# Side-chain changes in a minibinder against a Nocardia thioesterase

The target is a PaaI family thioesterase from Nocardia, possibly one domain of the full protein. Its site comprises a helical face, an adjoining strand and a long loop, which the 72-residue starting minibinder meets mainly through its own strands. All structures and binding changes described here come from computational prediction, and none is measured.

Target sequence: MFRVPLAPATGAAVSRVDPLTLAIIADTAVGSAVISRQPGRATGVMAELCIDHVGTPADEATALDIVAETLGSGPDTGTGRATVRDDTGVVVAHVVGVVALDPAGGRVPERAGSRSFDPPDIRLVPLDSDSVRVEIRPDMLNDRGTVHGGVLLGLAQRAQELFQLYRRVGCRPLRMSIDYLRPAPPDRHLVLRSSFERRGRRLWIVRTEILDRGGRTVAIAHGTGVVADPAAKDSLESRG

Starting binder: MFKLRELSEEELKEAERLVKKAAKKDPEVKEFLGVGIIKQGKDLSLVLLLFEDKKGNFRIRVVPEKNKKKKR

Folding the sequences together gives this model.
Amino acid sequence: MFRVPLAPATGAAVSRVDPLTLAIIADTAVGSAVISRQPGRATGVMAELCIDHVGTPADEATALDIVAETLGSGPDTGTGRATVRDDTGVVVAHVVGVVALDPAGGRVPERAGSRSFDPPDIRLVPLDSDSVRVEIRPDMLNDRGTVHGGVLLGLAQRAQELFQLYRRVGCRPLRMSIDYLRPAPPDRHLVLRSSFERRGRRLWIVRTEILDRGGRTVAIAHGTGVVADPAAKDSLESRG
Amino acid sequence: MFKLRELSEEELKEAERLVKKAAKKDPEVKEFLGVGIIKQGKDLSLVLLLFEDKKGNFRIRVVPEKNKKKKR
Repeated sequence: MFRVPLAPATGAAVSRVDPLTLAIIADTAVGSAVISRQPGRATGVMAELCIDHVGTPADEATALDIVAETLGSGPDTGTGRATVRDDTGVVVAHVVGVVALDPAGGRVPERAGSRSFDPPDIRLVPLDSDSVRVEIRPDMLNDRGTVHGGVLLGLAQRAQELFQLYRRVGCRPLRMSIDYLRPAPPDRHLVLRSSFERRGRRLWIVRTEILDRGGRTVAIAHGTGVVADPAAKDSLESRG
Repeated sequence: MFKLRELSEEELKEAERLVKKAAKKDPEVKEFLGVGIIKQGKDLSLVLLLFEDKKGNFRIRVVPEKNKKKKR
């Protein structure tokens, strides 16, 4: 199957990579980097993930490189980071994640090899201007049978996009962070509920709570974005 | 890791052979770890190359490709 055209005769612009898919890849890269540095058959779950958006891929870019490394480890946690860069050298994003480690009794990681993954075709059902529901499907699950952390981050991104749309405002994303509070069981649906932490002229900070079927909070995400109002943008540069 | 589309054993072996051969020639590659494919809708696939670079970092290279619409 695999014929990677190093010359992009059939390529596509990297700007077409879906943010949900990027979140899944970033989660995987950081998690893998941290776990690979652990002795034995240690495992872990992501406890926290943050993506800082710092650039736009060049129009001619044909690939993204996600370079992940461990920043440090303690007995209970490991911290990793990744840089997302296009093949023209533009830095697109920085990622930091914290893995809660289970050195003694976790699942055995799968061996490296060739894998195929279709990201879920996600449908968000609006409940009101602040809340959406999403049905959980098997293709959203990690190898432990709970909703993948990168999927949760991507869902939060999508929920905040709808939150903006309902208010007829576009925001350029600066940062999305998520804290994972408990495993998200594969039980029917999730509800994502968003609210303002701040609604400024230039910056929005939006909190999204992710709730399981029973109303328990499984994750909390925060998104920061620049309001797409041309009249407001130049003050940020002069203050900086 | 996730596997969502299976290839024939012959196709998979050929793909892995070609990727490993190319990875050995890449000056940044220390160890090739695998290949992944993510489908994004009907018309786009993301080809993932997984490897350890010479600095010891884990690296995923993401190459988006348009799906071939029909076999020719």

Each design modifies the running best, initially the starting binder, and is compared with it. Residues belong to the binder unless assigned to the target.

## The amino terminus and the strand margins

The first design makes the change Arg5→Phe, at a loop residue that only grazes target Met1 and Ser116. Predicted binding is much weaker, and the complex cannot be modelled with confidence. Such light contacts do not explain the loss, although an aromatic ring may be poorly suited to a position that held a flexible, charged chain.

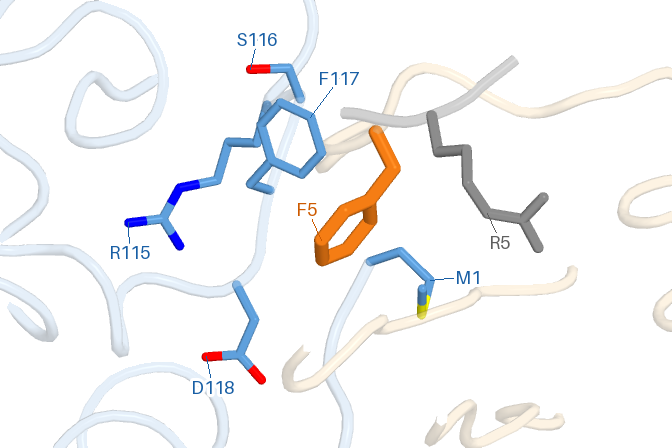
Arg5→Phe near target Met1, Ser116 and Asp118, with the old side chain gray, the new one orange and target residues blue. The close-ups each come from a single predicted structure, whose polar contacts are dashed; some don't hold up in repeat predictions, and the text doesn't count them.

The next design combines Leu4→Ile, Gln40→Arg and Val47→Glu. Leu4 brushes target Ser116, and Val47 has no consistent contact. Gln40, in a loop, hydrogen-bonds to target Thr21 and the backbone of Arg16 and Asp18, and rests against Val17 and Asp18. The combination is predicted to be severely damaging and yields no reliable pose. Disrupting the glutamine's hydrogen bonds is a plausible cause, but no change is isolated.

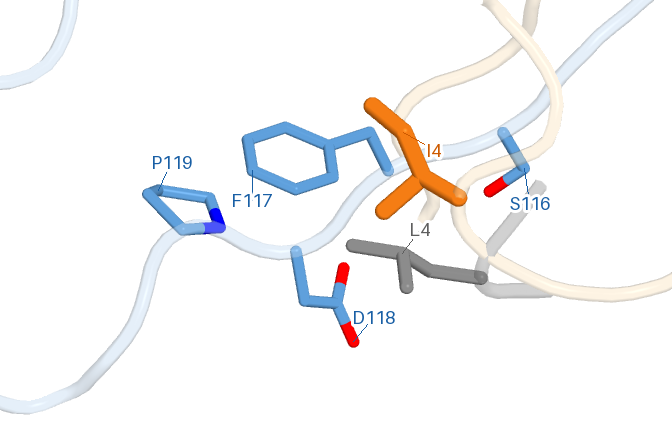
Leu4→Ile beside target Ser116 to Pro119, with the variant superposed on the earlier pose.

Glu65→Pro alters a third-strand residue lying lightly against target Thr10, Gly11 and Ala12. This design is predicted to bind more weakly. Proline makes no lasting contact and the binder shifts, gaining some packing but separating Leu46, Val62 and Pro64 from target Thr21, Ile25 and Val14, respectively. Proline's restricted backbone may distort the strand.

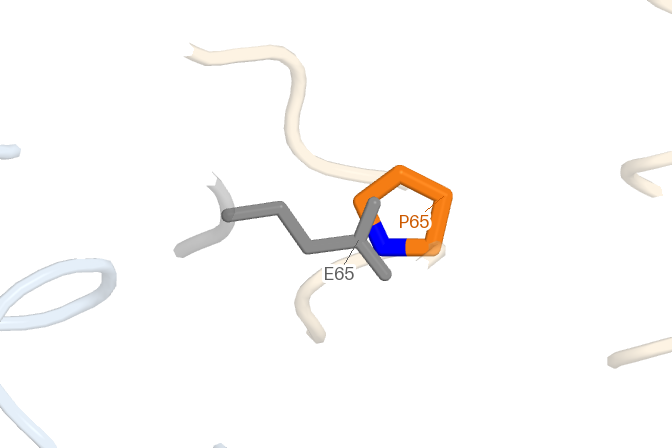
Glu65→Pro, with the old binder superposed on the new pose and no target residue near enough to draw.

Val35→Glu lies in the first strand, where valine packs against target Ser114 and forms a backbone hydrogen bond with Arg115. The change is predicted to be damaging, and the binder's placement becomes uncertain. Glutamate favors strands less than β-branched valine does, which could loosen this pairing.

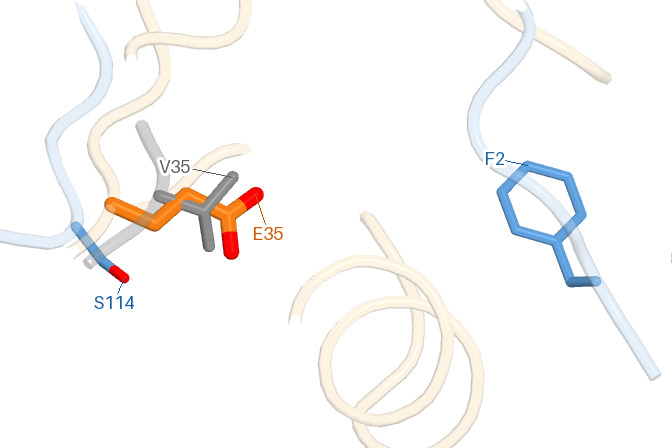
Val35→Glu near target Phe2 and Ser114.

Arg5→Ala shortens the loop residue that grazes target Met1 and Ser116. Predicted binding is far weaker, again without a dependable pose. Since both a large and a small nonpolar replacement fare poorly, arginine's charge or polarity may matter in a way the contacts do not reveal.

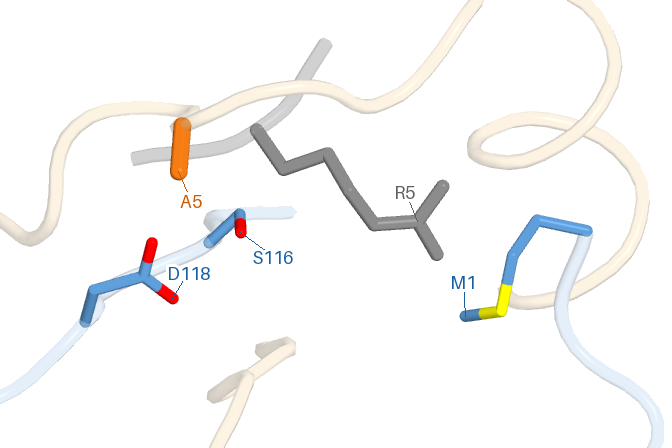
Arg5→Ala near target Met1, Ser116 and Asp118, with the variant superposed on the earlier pose.

## The first helix and the preceding loop

Glu11→Gln removes a charge from a helical position with no regular target contact. The change is predicted to be tolerated, leaving binding about the same. Glutamine skims target Met1 and Phe2, and Leu7 now meets target Arg115. The position seems too peripheral for this conservative exchange to matter, and it is not retained.

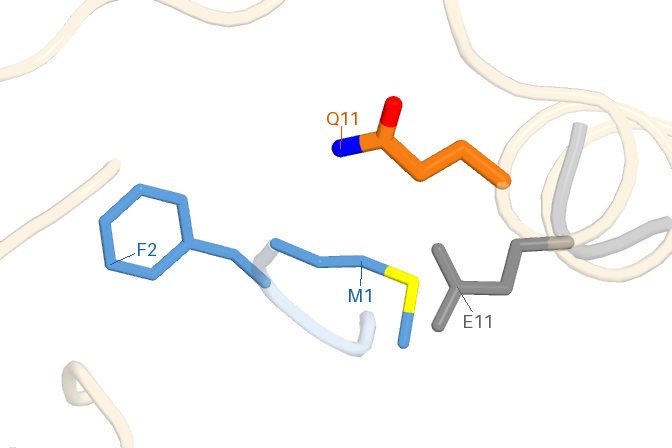
Glu11→Gln near target Met1 and Phe2, with the old binder superposed on the new pose.

Lys3→Asn replaces a loop residue in faint contact with target Ser116 and Phe117. Predicted binding is essentially unchanged, and lysine stays. Asparagine lies loosely by target Phe117 and Leu141 to Asp143, suggesting that lysine's charge contributes little here.

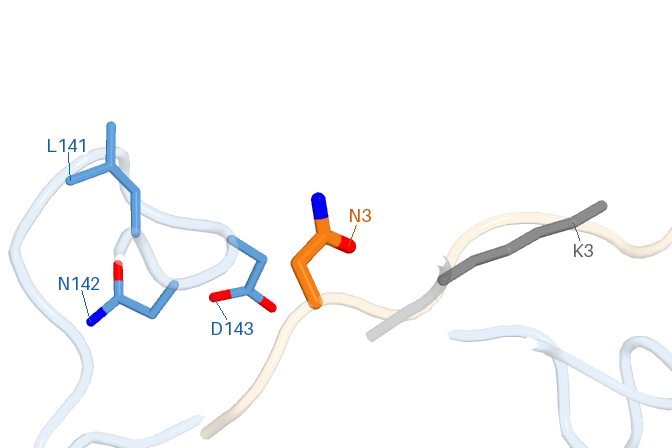
Lys3→Asn near target Leu141, Asn142 and Asp143, with the old binder superposed on the new pose.

Lys3→Arg is then joined by Leu48→Met and Asp53→Asn in the second strand. Lys3 is only lightly engaged, Leu48 packs against target Ile25, and Asp53 brushes target Val67. The design is predicted to bind more weakly. In a shifted pose, arginine skims target Arg115 and Leu141 to Asp143, methionine scarcely reaches Ile25, and asparagine has no stable partner. Ile38 also leaves target Ile25, so poorer hydrophobic packing may contribute.

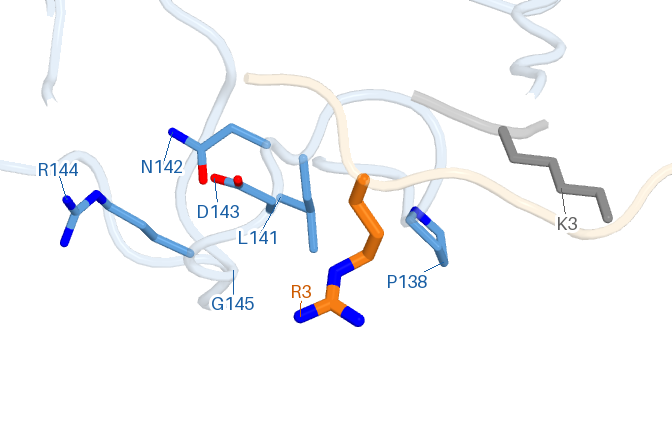
Lys3→Arg near target Leu141 to Gly145, with the old binder superposed on the new pose.

Leu7→Thr, Leu12→Asn and Glu65→Asp come together. Leu7 has no consistent partner, helical Leu12 rests on target Ser114, and Glu65 grazes target Thr10 to Ala12. The set is predicted to be neutral and is not kept. The binder shifts, with Thr7 taking over the packing on target Ser114, Asn12 retaining only slight contact and Asp65 disengaged. Gains and losses may simply balance.

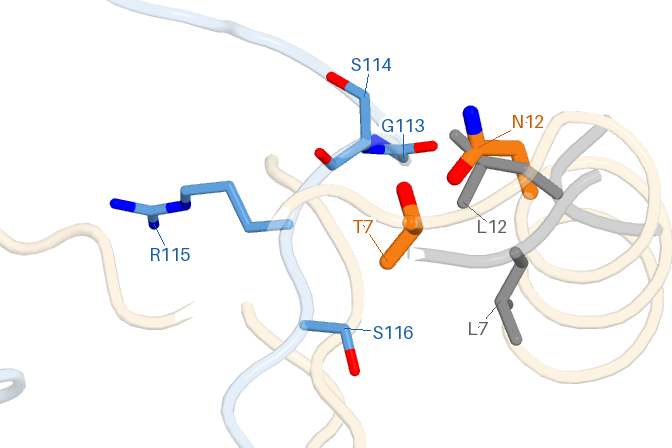
Leu7→Thr and Leu12→Asn beside target Gly113 to Ser116, with the old binder superposed on the new pose.

## The strands across the target's loop and helical face

Ala22→Gly, in a loop, accompanies Gly36→Glu and Ile37→Thr in the first strand. Ala22 makes no lasting contact, Gly36 brushes target Arg115, and Ile37 pairs through its backbone with target Arg115 and Phe117. The design is predicted to bind far more tightly and becomes the running best, carrying all three changes forward.

The new residues do little directly: Gly22 grazes target Thr62 and Asp87, Glu36 has no steady partner, and Thr37 merely skims target Ser116. The binder instead resettles, moving Phe2 from target Phe117 to Thr28, packing Val62 against target Leu64 and hydrogen-bonding the Gly41 backbone to target Asp118. This repositioning probably underlies the gain, which cannot be assigned to any one change.

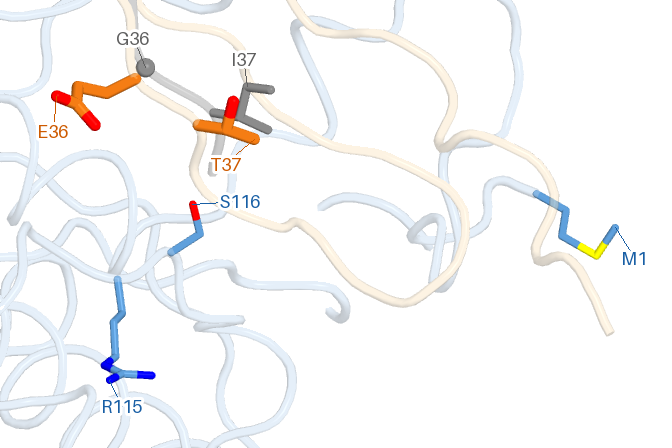
Ile37→Thr and Gly36→Glu near target Met1, Arg115 and Ser116.

The following design carries Gly22→Ala, Thr37→Leu and Leu44→Phe. The glycine and threonine have the slight contacts just described, while Leu44, in the second strand, lies against target Arg16. Predicted binding is much weaker. Ala22 grazes target Phe2, and neither Leu37 nor Phe44 holds a contact. The binder's Phe2 leaves target Thr28 for Phe117 and His148, suggesting that the favorable repositioning is partly undone.

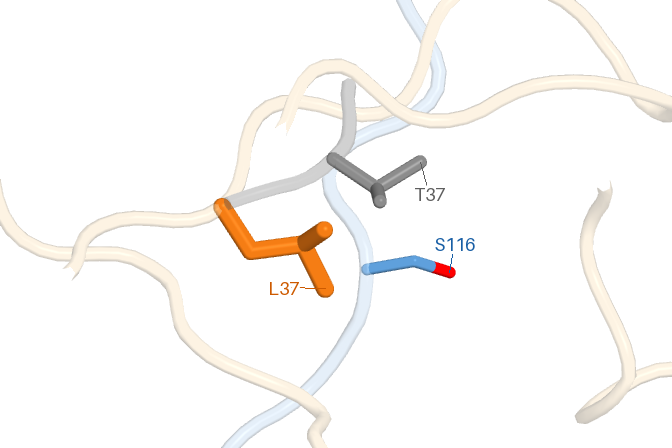
Thr37→Leu near target Ser116.

Leu46→Glu, Phe58→Gln and Val63→Thr fall in the second and third strands. Leu46 packs against target Val17, and Val63 brushes target Thr62 and Ala63. Phe58 covers target Ala29, Ser32 and Ala33 while pairing with the Ala68 backbone. Together the changes are predicted to be highly damaging, and no trustworthy pose emerges. Polar groups on this largely nonpolar surface would probably shed water without finding compensating partners.

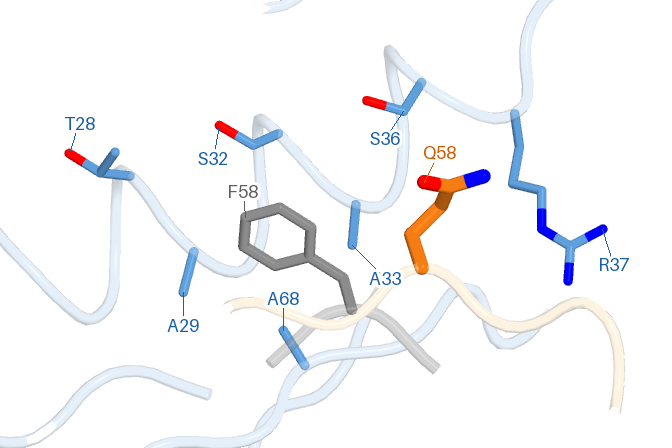
Phe58→Gln among target Thr28, Ala29, Ser32, Ala33, Ser36 and Ala68.

## The amino-terminal contacts and the neighboring sheet

Lys3→Glu reverses the charge of a residue that, in the running best, only grazes target Arg111. The change is predicted to be advantageous and is carried forward. The pose shifts, and glutamate packs against target Thr43 and Pro109. Leu4, Ile38 and Leu48 gain packing on target Ser36, Ile24 and Thr28, respectively, while Phe58 leaves target Ala29. Glu3 sits near the like-charged target Asp143, so better seating is a likelier explanation than simple charge pairing.

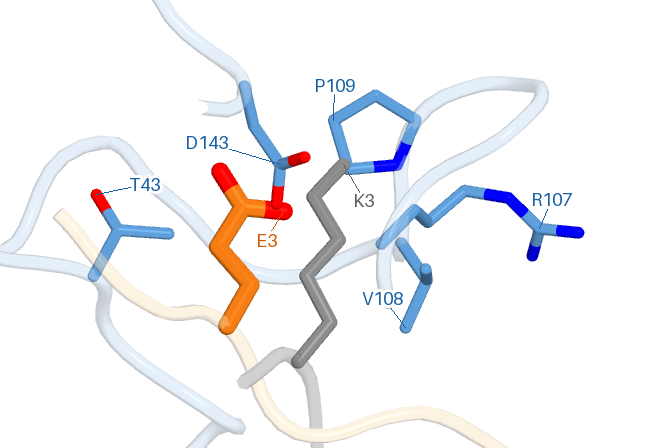
Lys3→Glu near target Thr43, Pro109 and Asp143, with the old binder superposed on the new pose.

Leu4→Trp, Lys39→His and Gly41→Arg are made together. Leu4 rests on target Ile35 and Ser36. Lys39 packs against target Ser116 and Asp118 and pairs with the Phe117 backbone, while the Gly41 backbone bonds to target Asp118. This design is predicted to bind much more weakly. Tryptophan moves to target Pro109 and Gly113 to Arg115, histidine keeps the pairing but loses Ser116, and arginine is disengaged. Leu48 also leaves target Thr28 and Phe58 leaves Ser36, so the added bulk may pull the binder off the helical face.

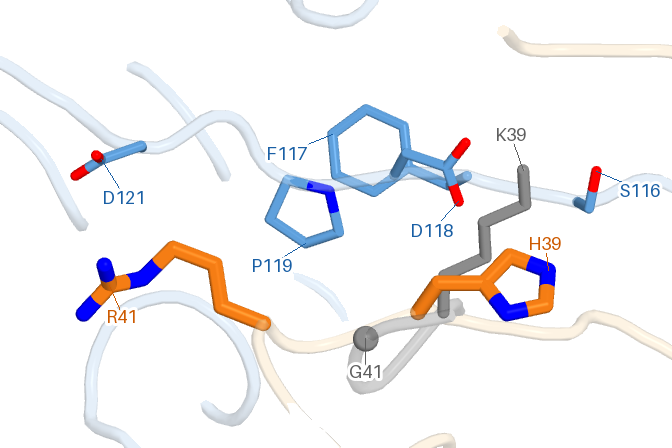
Lys39→His and Gly41→Arg along target Ser116 to Pro119.

Phe2→Tyr, Phe58→Ile and Pro64→Leu each alter a packing residue. Phe2 meets target Thr28; Phe58 covers target Ser32, Ala33, Ser36 and Ala68; and Pro64 lies on target Thr10 and Val14. Predicted binding is far weaker. Tyrosine hydrogen-bonds to target Asp27 and packs against Gly31, Ile35, Val45 and Met46. Isoleucine keeps the backbone bond to target Ala68 but loses its packing there, and leucine only skims target Thr62. The third strand's losses may outweigh tyrosine's gains.

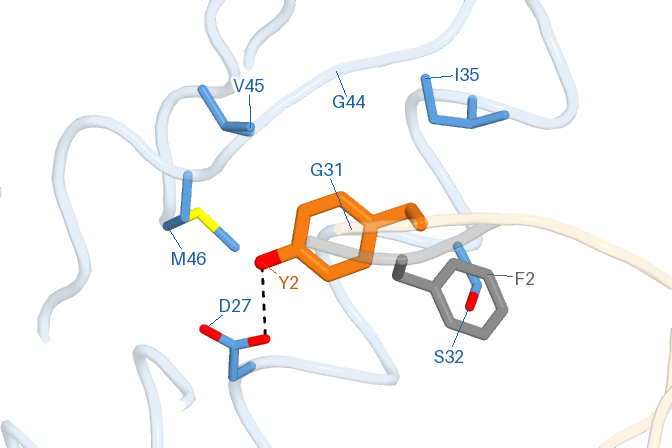
Phe2→Tyr among target Asp27, Gly31, Ile35, Val45 and Met46.

Leu46→Ala trims a second-strand residue now in light contact with target Ala13, Val14, Val17 and Thr21. The change is predicted to be severely damaging, and the pose becomes unreliable. Leucine may fill a hydrophobic space or support the binder's sheet, which would also fit the earlier loss in the design containing Glu46.

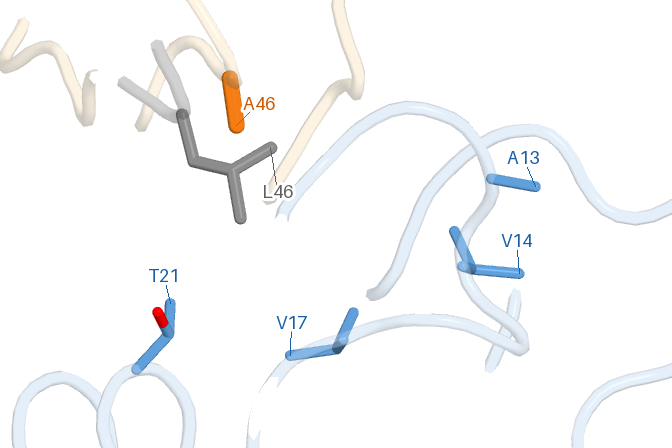
Leu46→Ala facing target Ala13, Val14, Val17 and Thr21.

Another design combines Met1→Phe, Glu3→Gln and Arg61→Tyr. Met1 packs against target Val45 and Asn142, Glu3 lies on target Thr43 and Pro109, and Arg61 forms a salt bridge with target Asp65. It is predicted to bind more weakly. Phe1 packs broadly around target Gly31, Ile35 and Val45 and bonds through its backbone to Asp27. Gln3 moves to target Asp143, with a backbone hydrogen bond, while Tyr61 merely rests against target Asp65. Loss of the salt bridge or of Glu3's packing could be responsible.

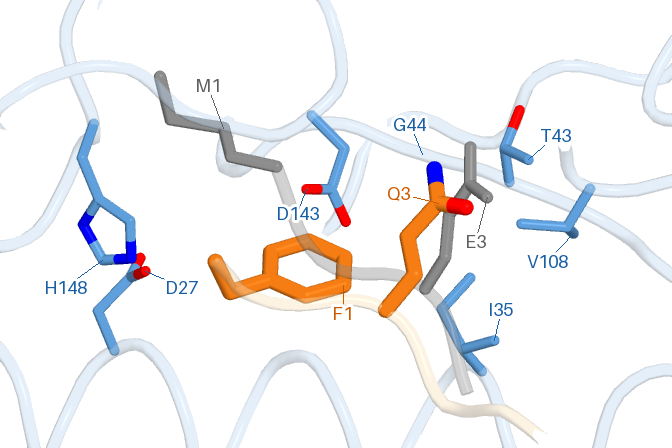
Met1→Phe and Glu3→Gln near target Asp27, Ile35, Thr43 and Asp143.

## What the target wants from a binder

The best design overall carries Lys3→Glu, Ala22→Gly, Gly36→Glu and Ile37→Thr. It is predicted to bind far more tightly than the starting binder, with a confidently modelled interface.

Final binder: MFELRELSEEELKEAERLVKKGAKKDPEVKEFLGVETIKQGKDLSLVLLLFEDKKGNFRIRVVPEKNKKKKR

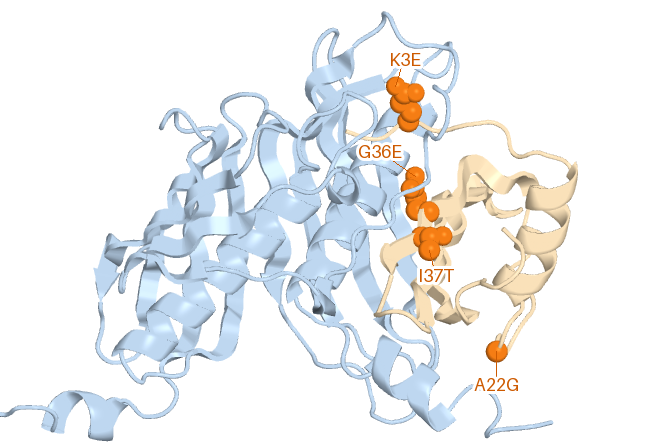
The final complex, with the target pale blue, the binder pale orange and side chains that differ from the start shown as orange spheres.

The predictions favor a binder that pairs its backbone with the target while covering the helical face with hydrophobic side chains. Phe58, Ile60 and Val62 pair with target Ala68, Ile66 and Leu64, and Lys39 pairs with target Phe117. Phe2, Leu4, Ile38, Leu48 and the same third-strand residues cover the surface from target Thr21 to Ser36, while Leu44 and Pro64 meet target Thr10 to Val14. At the margins, the favored design places Arg61 against target Asp65, Gln40 against target Thr21 and the Gly41 backbone against target Asp118.

Single changes support glutamate at position 3 and leucine at 46 and, in the starting binder, arginine at 5 and valine at 35. The case for Gly22, Glu36 and Thr37 rests on their joint effect. The predictions disfavor proline at 65 and, less certainly because the changes come in groups, polar replacements at 46 and 58 and added bulk at 4, 41 and 44. Extra amino-terminal contacts bring no predicted benefit in designs that also give up contacts along the strands.